Designing a nanobody against a Blautia helix-turn-helix domain

A surface that mixes oily and charged side chains poses an awkward chemical problem. A binder gains by covering the oily parts, but any charge it buries along the way loses its water and needs a new partner. The site here, on a helix-turn-helix domain-containing protein from Blautia, offered such a mixture: tyrosines and an isoleucine among acidic and basic residues, mostly on helices. The binder was a nanobody of 124 residues, with three variable loops, CDR1, CDR2 and CDR3, on a supporting framework.

Target sequence: VYKRQTFHRNFNQYLNDARLNYACHRLENTSDSITNICLDSGFESQRTFNRVFKERYKISPSDYRSTCLKDMLS

Starting nanobody: QVQLVESVGGLVQPGDSLRLSCAASGPLLHRYILAWFRQVPGKEREFVSHIFLSLYIEYADSVEGRFTISRDSAKRTVYLQMNTLAPEDTAAYYCAAARPIGGFDTDAEYFESWGQGTLVTVSS

All structures and binding changes came from a computer model's assessment of predicted interfaces, and none was measured. Residues are numbered sequentially along each chain, without an antibody numbering scheme. Each mutant was made from, and compared with, the best design up to that point, called the parent sequence. The starting nanobody had no reliably predicted position on the target.

Mutant 1. With leucine in place of Phe52 in CDR2 and methionine in place of Gly102 in CDR3, predicted binding went down relative to the parent sequence. The pair removed an aromatic ring from one loop and added a flexible, oily side chain to another. Neither design docked convincingly, so contacts could not explain the decline, and the parent stayed.

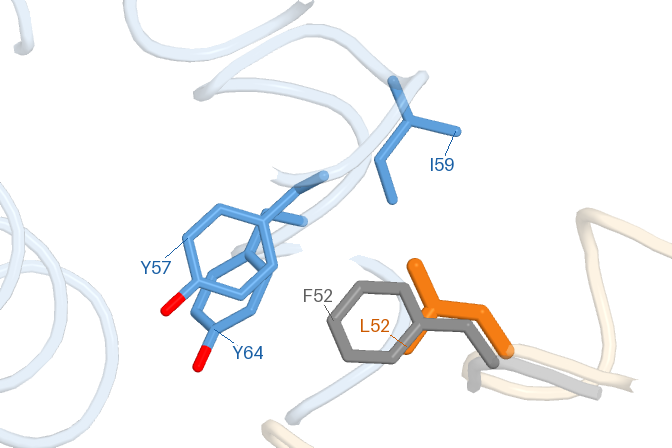
Leucine in place of binder Phe52 near target Tyr57, Ile59 and Tyr64, with the old side chain gray, the new one orange and target residues blue. The close-ups each come from a single predicted structure, whose polar contacts are dashed; the text counts only contacts that most of the models share.

Mutant 2. The nanobody with tyrosine in place of Pro100 in CDR3 was predicted to bind worse than the parent sequence. Proline restricts the backbone, so its loss may have loosened the loop, although there was no dependable pose in which to check this. Proline was kept.

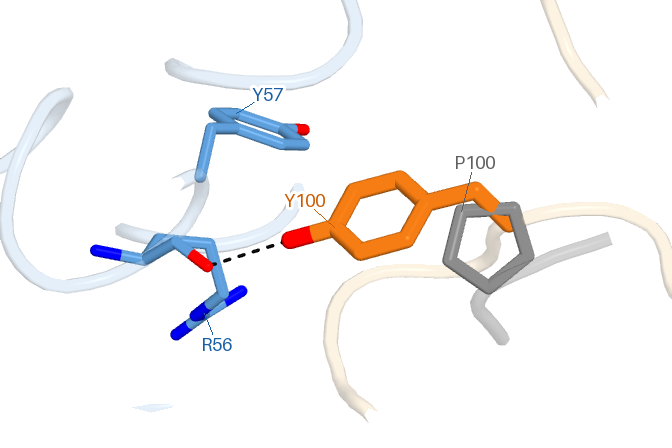
Tyrosine in place of binder Pro100 near target Arg56 and Tyr57, with the old binder overlaid on the new pose.

Mutant 3. Putting tyrosine in place of Phe104 in CDR3 loosened the modelled hold on the target. The mutation added only a hydroxyl group to the ring. Placement remained uncertain before and after, leaving the cause unknown, and the mutation was dropped.

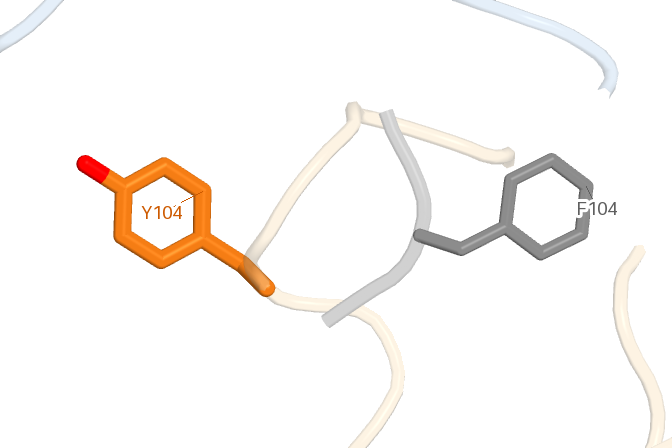
Tyrosine in place of binder Phe104, with the old binder overlaid on the new pose and no target residue close enough to draw.

Mutant 4. With aspartate in place of Gly102 and serine in place of Phe104, both in CDR3, computed binding rose. A credible pose now emerged, in which binder Asp102 formed a salt bridge with target Arg56. It also rested against target Glu55, an unfavorable meeting of like charges, while binder Ser104 made no lasting contact. The salt bridge was a plausible anchor, but removing the bulky ring could also have helped, and neither mutation was tested alone. This mutant became the parent sequence.

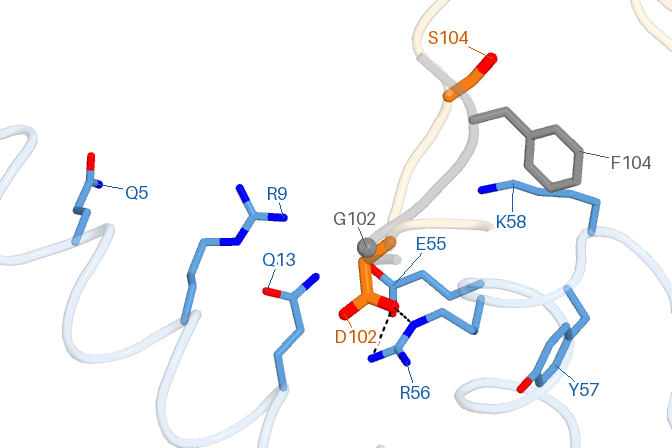
Aspartate in place of binder Gly102 and serine in place of Phe104, with nearby target residues including Glu55, Arg56, Tyr57 and Lys58.

Mutant 5. The mutant with valine in place of Leu53 in CDR2 and leucine in place of Gly103 in CDR3 was expected to bind far worse than the parent sequence. Binder Leu53 had packed against target Tyr64 and Thr67, and the Gly103 backbone had hydrogen-bonded to target Lys58. Afterward, the pose was no longer trustworthy. The shorter valine may have lacked reach, or leucine may have crowded a turn suited to glycine. Both mutations were discarded.

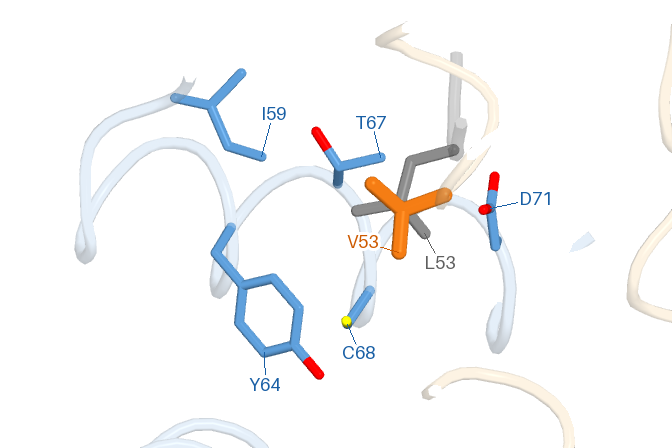
Valine in place of binder Leu53, with target Ile59, Tyr64, Thr67, Cys68 and Asp71.

Mutant 6. Proline in place of Asp102 left the predicted grip much looser. It removed the repulsion with target Glu55 but also the salt bridge to target Arg56, and the model could no longer settle on a pose. The charge pair was probably worth more than the repulsion cost, though proline could also have distorted CDR3. Aspartate stayed.

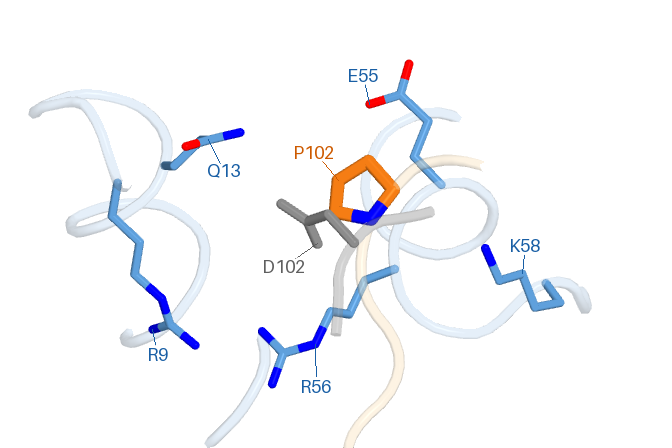
Proline in place of binder Asp102, with target residues including Glu55, Arg56 and Lys58.

Mutant 7. With tyrosine in place of Phe52 in CDR2, modelled binding fell sharply. The phenylalanine had nestled against target Tyr57, Ile59 and Tyr64, a largely hydrophobic patch, whereas the mutant had no reliable placement. A hydroxyl there would need both room and a hydrogen-bond partner, and it may have lacked either. The parent sequence was retained.

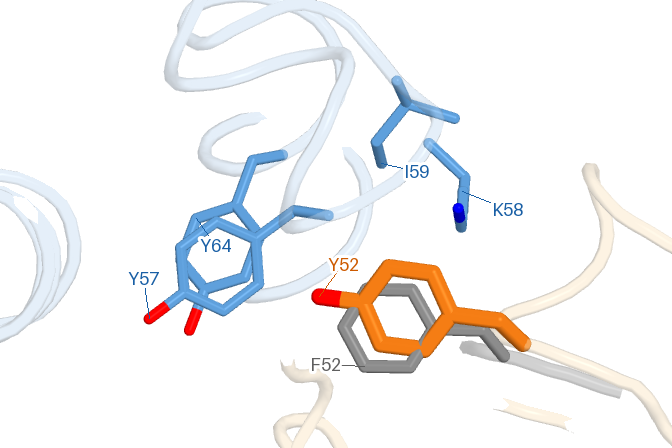
Tyrosine in place of binder Phe52, with target Tyr57, Lys58, Ile59 and Tyr64.

Mutant 8. Compared with the parent sequence, the nanobody with phenylalanine in place of Leu55 in CDR2 was predicted to bind far worse. The leucine had lain against target Ile59, Asp63 and Thr67, and the docking became uncertain without it. Both side chains are hydrophobic, so the larger, rigid ring was probably a poor fit in shape. It was not kept.

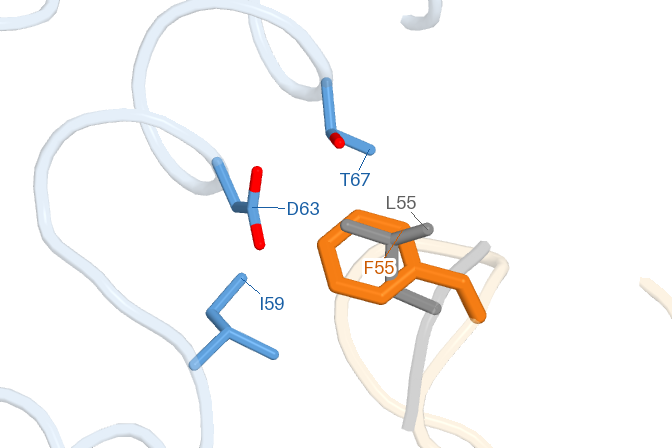
Phenylalanine in place of binder Leu55 near target Ile59, Asp63 and Thr67, with the mutant overlaid on the earlier design's pose.

Mutant 9. Leucine in place of Arg99 in CDR3 tightened the computed hold. Neither residue touched the target consistently, so direct contacts did not account for the gain. Removing a positive charge may have eased the approach to target Arg56 and Lys58, or leucine may have steadied the loop. The mutation was carried forward.

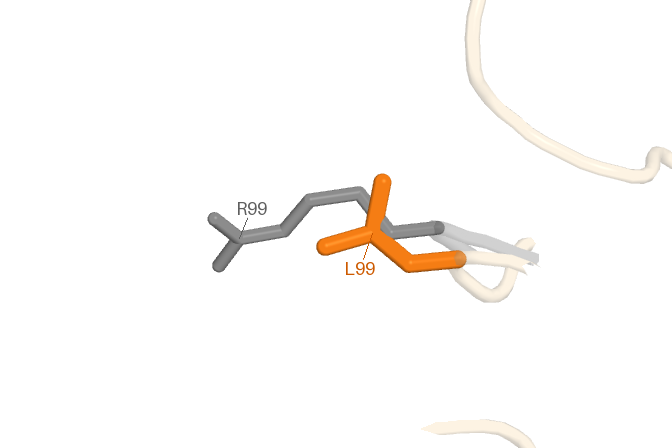
Leucine in place of binder Arg99, with no target residue near enough to show.

Mutant 10. With tyrosine in place of Phe111 in CDR3, predicted binding declined. Neither ring had a stable contact with the target, yet the backbone hydrogen bonds from binder Ile101 and Gly103 to target Lys58 disappeared. Binder Asp102 also lost its close approach to the like charge of target Glu55. These distant changes suggested that the hydroxyl had disturbed how CDR3 was held, and phenylalanine was kept.

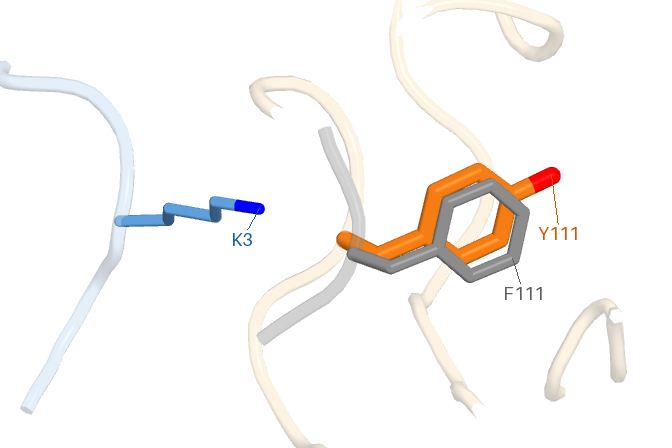
Tyrosine in place of binder Phe111, with target Lys3.

Mutant 11. The mutant with glycine in place of Leu55 was modelled as binding worse than the parent sequence. Glycine had no side chain to replace the packing against target Ile59, Asp63 and Thr67, and no firm pose was found. In this background, CDR2 seemed to rely on the leucine's contacts or its stiffer backbone. The parent stayed.

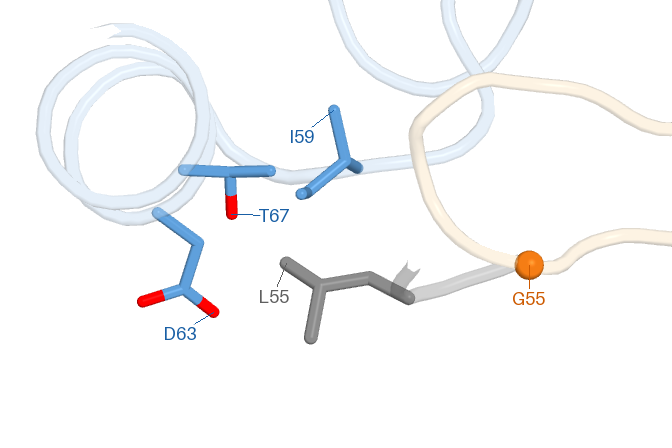
Glycine in place of binder Leu55, with target Ile59, Asp63 and Thr67.

Mutant 12. Alanine in place of Ile57 in CDR2 left the expected hold about the same. Neither side chain engaged the target steadily. A hydrogen bond appeared between binder Ser54 and target Asp71 without any clear benefit, perhaps because such bonds often just replace bonds to water. The parent sequence was unchanged.

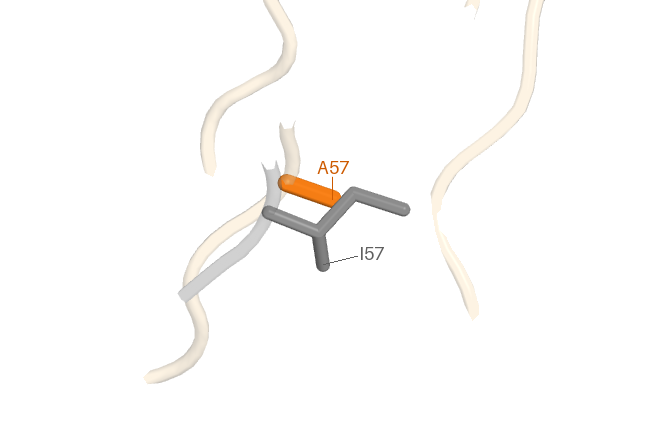
Alanine in place of binder Ile57, with no target residue close enough to draw.

Mutant 13. With alanine in place of Ile57 and leucine in place of Asp105 in CDR3, computed binding went up. Neither position made a persistent target contact, before or after. Because the alanine alone had made little difference in the same parent, the gain pointed to Leu105, alone or in cooperation with it. An effect on loop shape was possible, but the contacts gave no explanation. Both mutations entered the parent sequence.

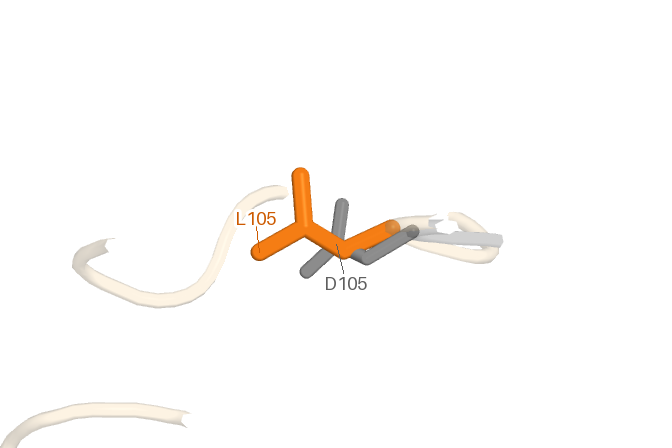
Leucine in place of binder Asp105, with no target residue within drawing range.

Mutant 14. Glycine in place of Leu55, now tried in the updated parent sequence, was predicted to bind better. The leucine's packing against target Ile59 and Asp63 vanished, and the nanobody shifted. In CDR1, binder His30 gave up its packing and hydrogen bond with target Glu28, settled against target Tyr64 and Cys68, and hydrogen-bonded to target Asp71. Binder Phe52 lost touch with target Ile59.

The same mutation had lowered predicted binding in mutant 11, before Ala57 and Leu105 were present. Those residues apparently made a different fit accessible once the leucine was gone, showing how a mutation's value can depend on its background. Glycine was carried forward.

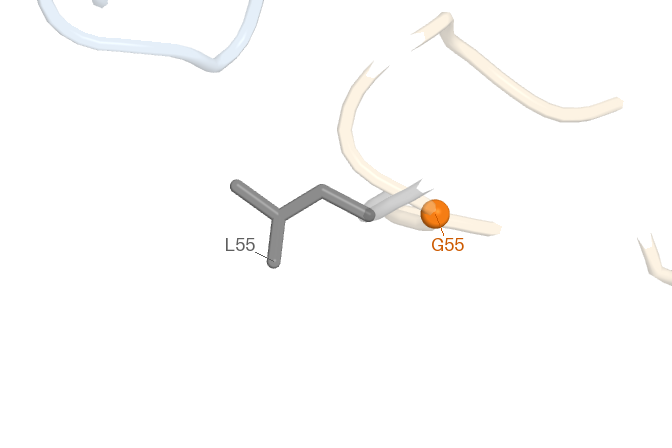
Glycine in place of binder Leu55, with the old binder overlaid on the new pose and no target residue close enough to draw.

Mutant 15. Histidine in place of Leu28 in CDR1 strengthened the modelled hold. Both side chains only grazed target Glu28. A polar ring may have suited this acidic edge better than leucine did, but no new bond appeared to support that idea. The mutant became the parent sequence.

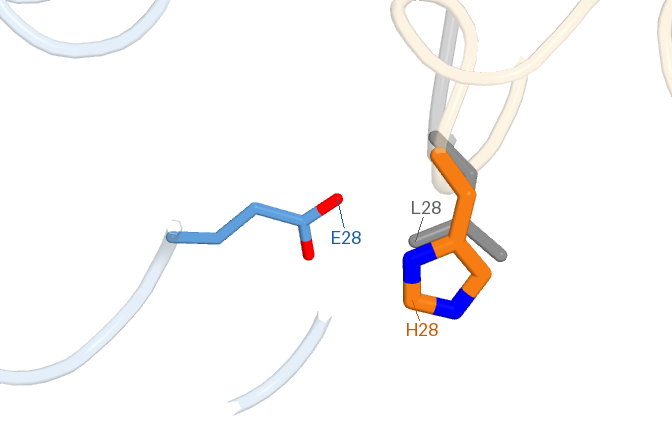
Histidine in place of binder Leu28, beside target Glu28.

Mutant 16. With tyrosine in place of Arg31 in CDR1 and asparagine in place of Asp102 in CDR3, predicted binding dropped steeply. Binder Arg31 had packed on target Cys24 and formed a salt bridge with target Glu28, while binder Asp102 had paired with target Arg56. Both replacements were neutral, and the mutant could not be placed with confidence. Losing the charge pairs was the likely cause, though the share of each mutation was unresolved. Neither was kept.

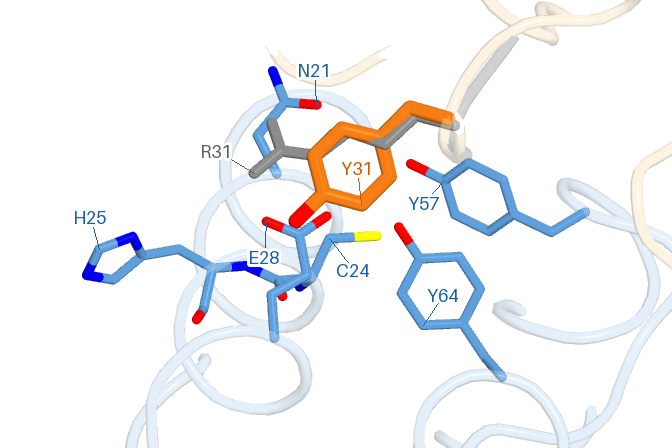
Tyrosine in place of binder Arg31 near target residues including Cys24, His25 and Glu28, with the mutant overlaid on the earlier design's pose.

The best design overall was mutant 15, which had a confidently modelled interface and was predicted to bind far better than the starting nanobody. Its mutations were His28, Gly55, Ala57, Leu99, Asp102, Ser104 and Leu105.

Final nanobody: QVQLVESVGGLVQPGDSLRLSCAASGPHLHRYILAWFRQVPGKEREFVSHIFLSGYAEYADSVEGRFTISRDSAKRTVYLQMNTLAPEDTAAYYCAAALPIDGSLTDAEYFESWGQGTLVTVSS

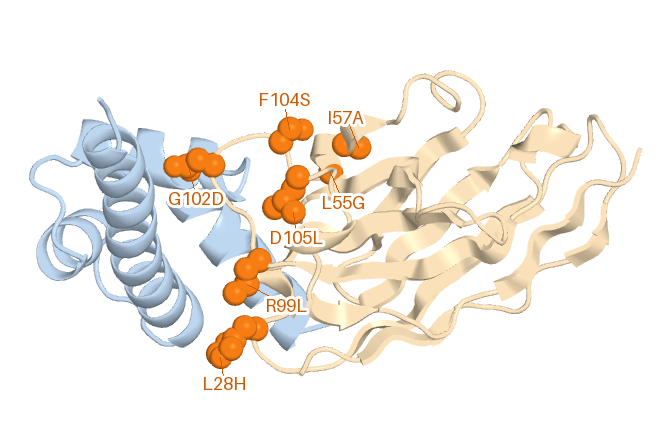
The whole final complex, with the target pale blue, the binder pale orange and side chains that differ from the start as orange spheres.

For this target, the predictions favored hydrophobic packing supported by complementary charges. Binder Phe52 lay against target Tyr57 and Lys58, Leu53 against target Tyr64 and Thr67, and Pro100 against target Arg56 and Tyr57. The charge pairs called for an acid at binder position 102, facing target Arg56, and a long basic side chain at position 31, facing target Glu28.

Polar groups completed the modelled interface. Binder His30 hydrogen-bonded to target Asp71, as did framework Ser73 and the backbone of Ala74. Binder Ser54 bonded to the backbone of target Lys58 and touched Ile59, while binder Tyr56 packed on the same lysine. With little or no direct contact, histidine at binder position 28 and leucines at 99 and 105 were also favored.

The predictions argued against adding a hydroxyl to binder Phe52 or Phe111, replacing Pro100 with tyrosine, changing Leu53 and Gly103 together, or giving up the salt bridges. At binder position 55 they disfavored phenylalanine, and they favored glycine only once Ala57 and Leu105 were in place.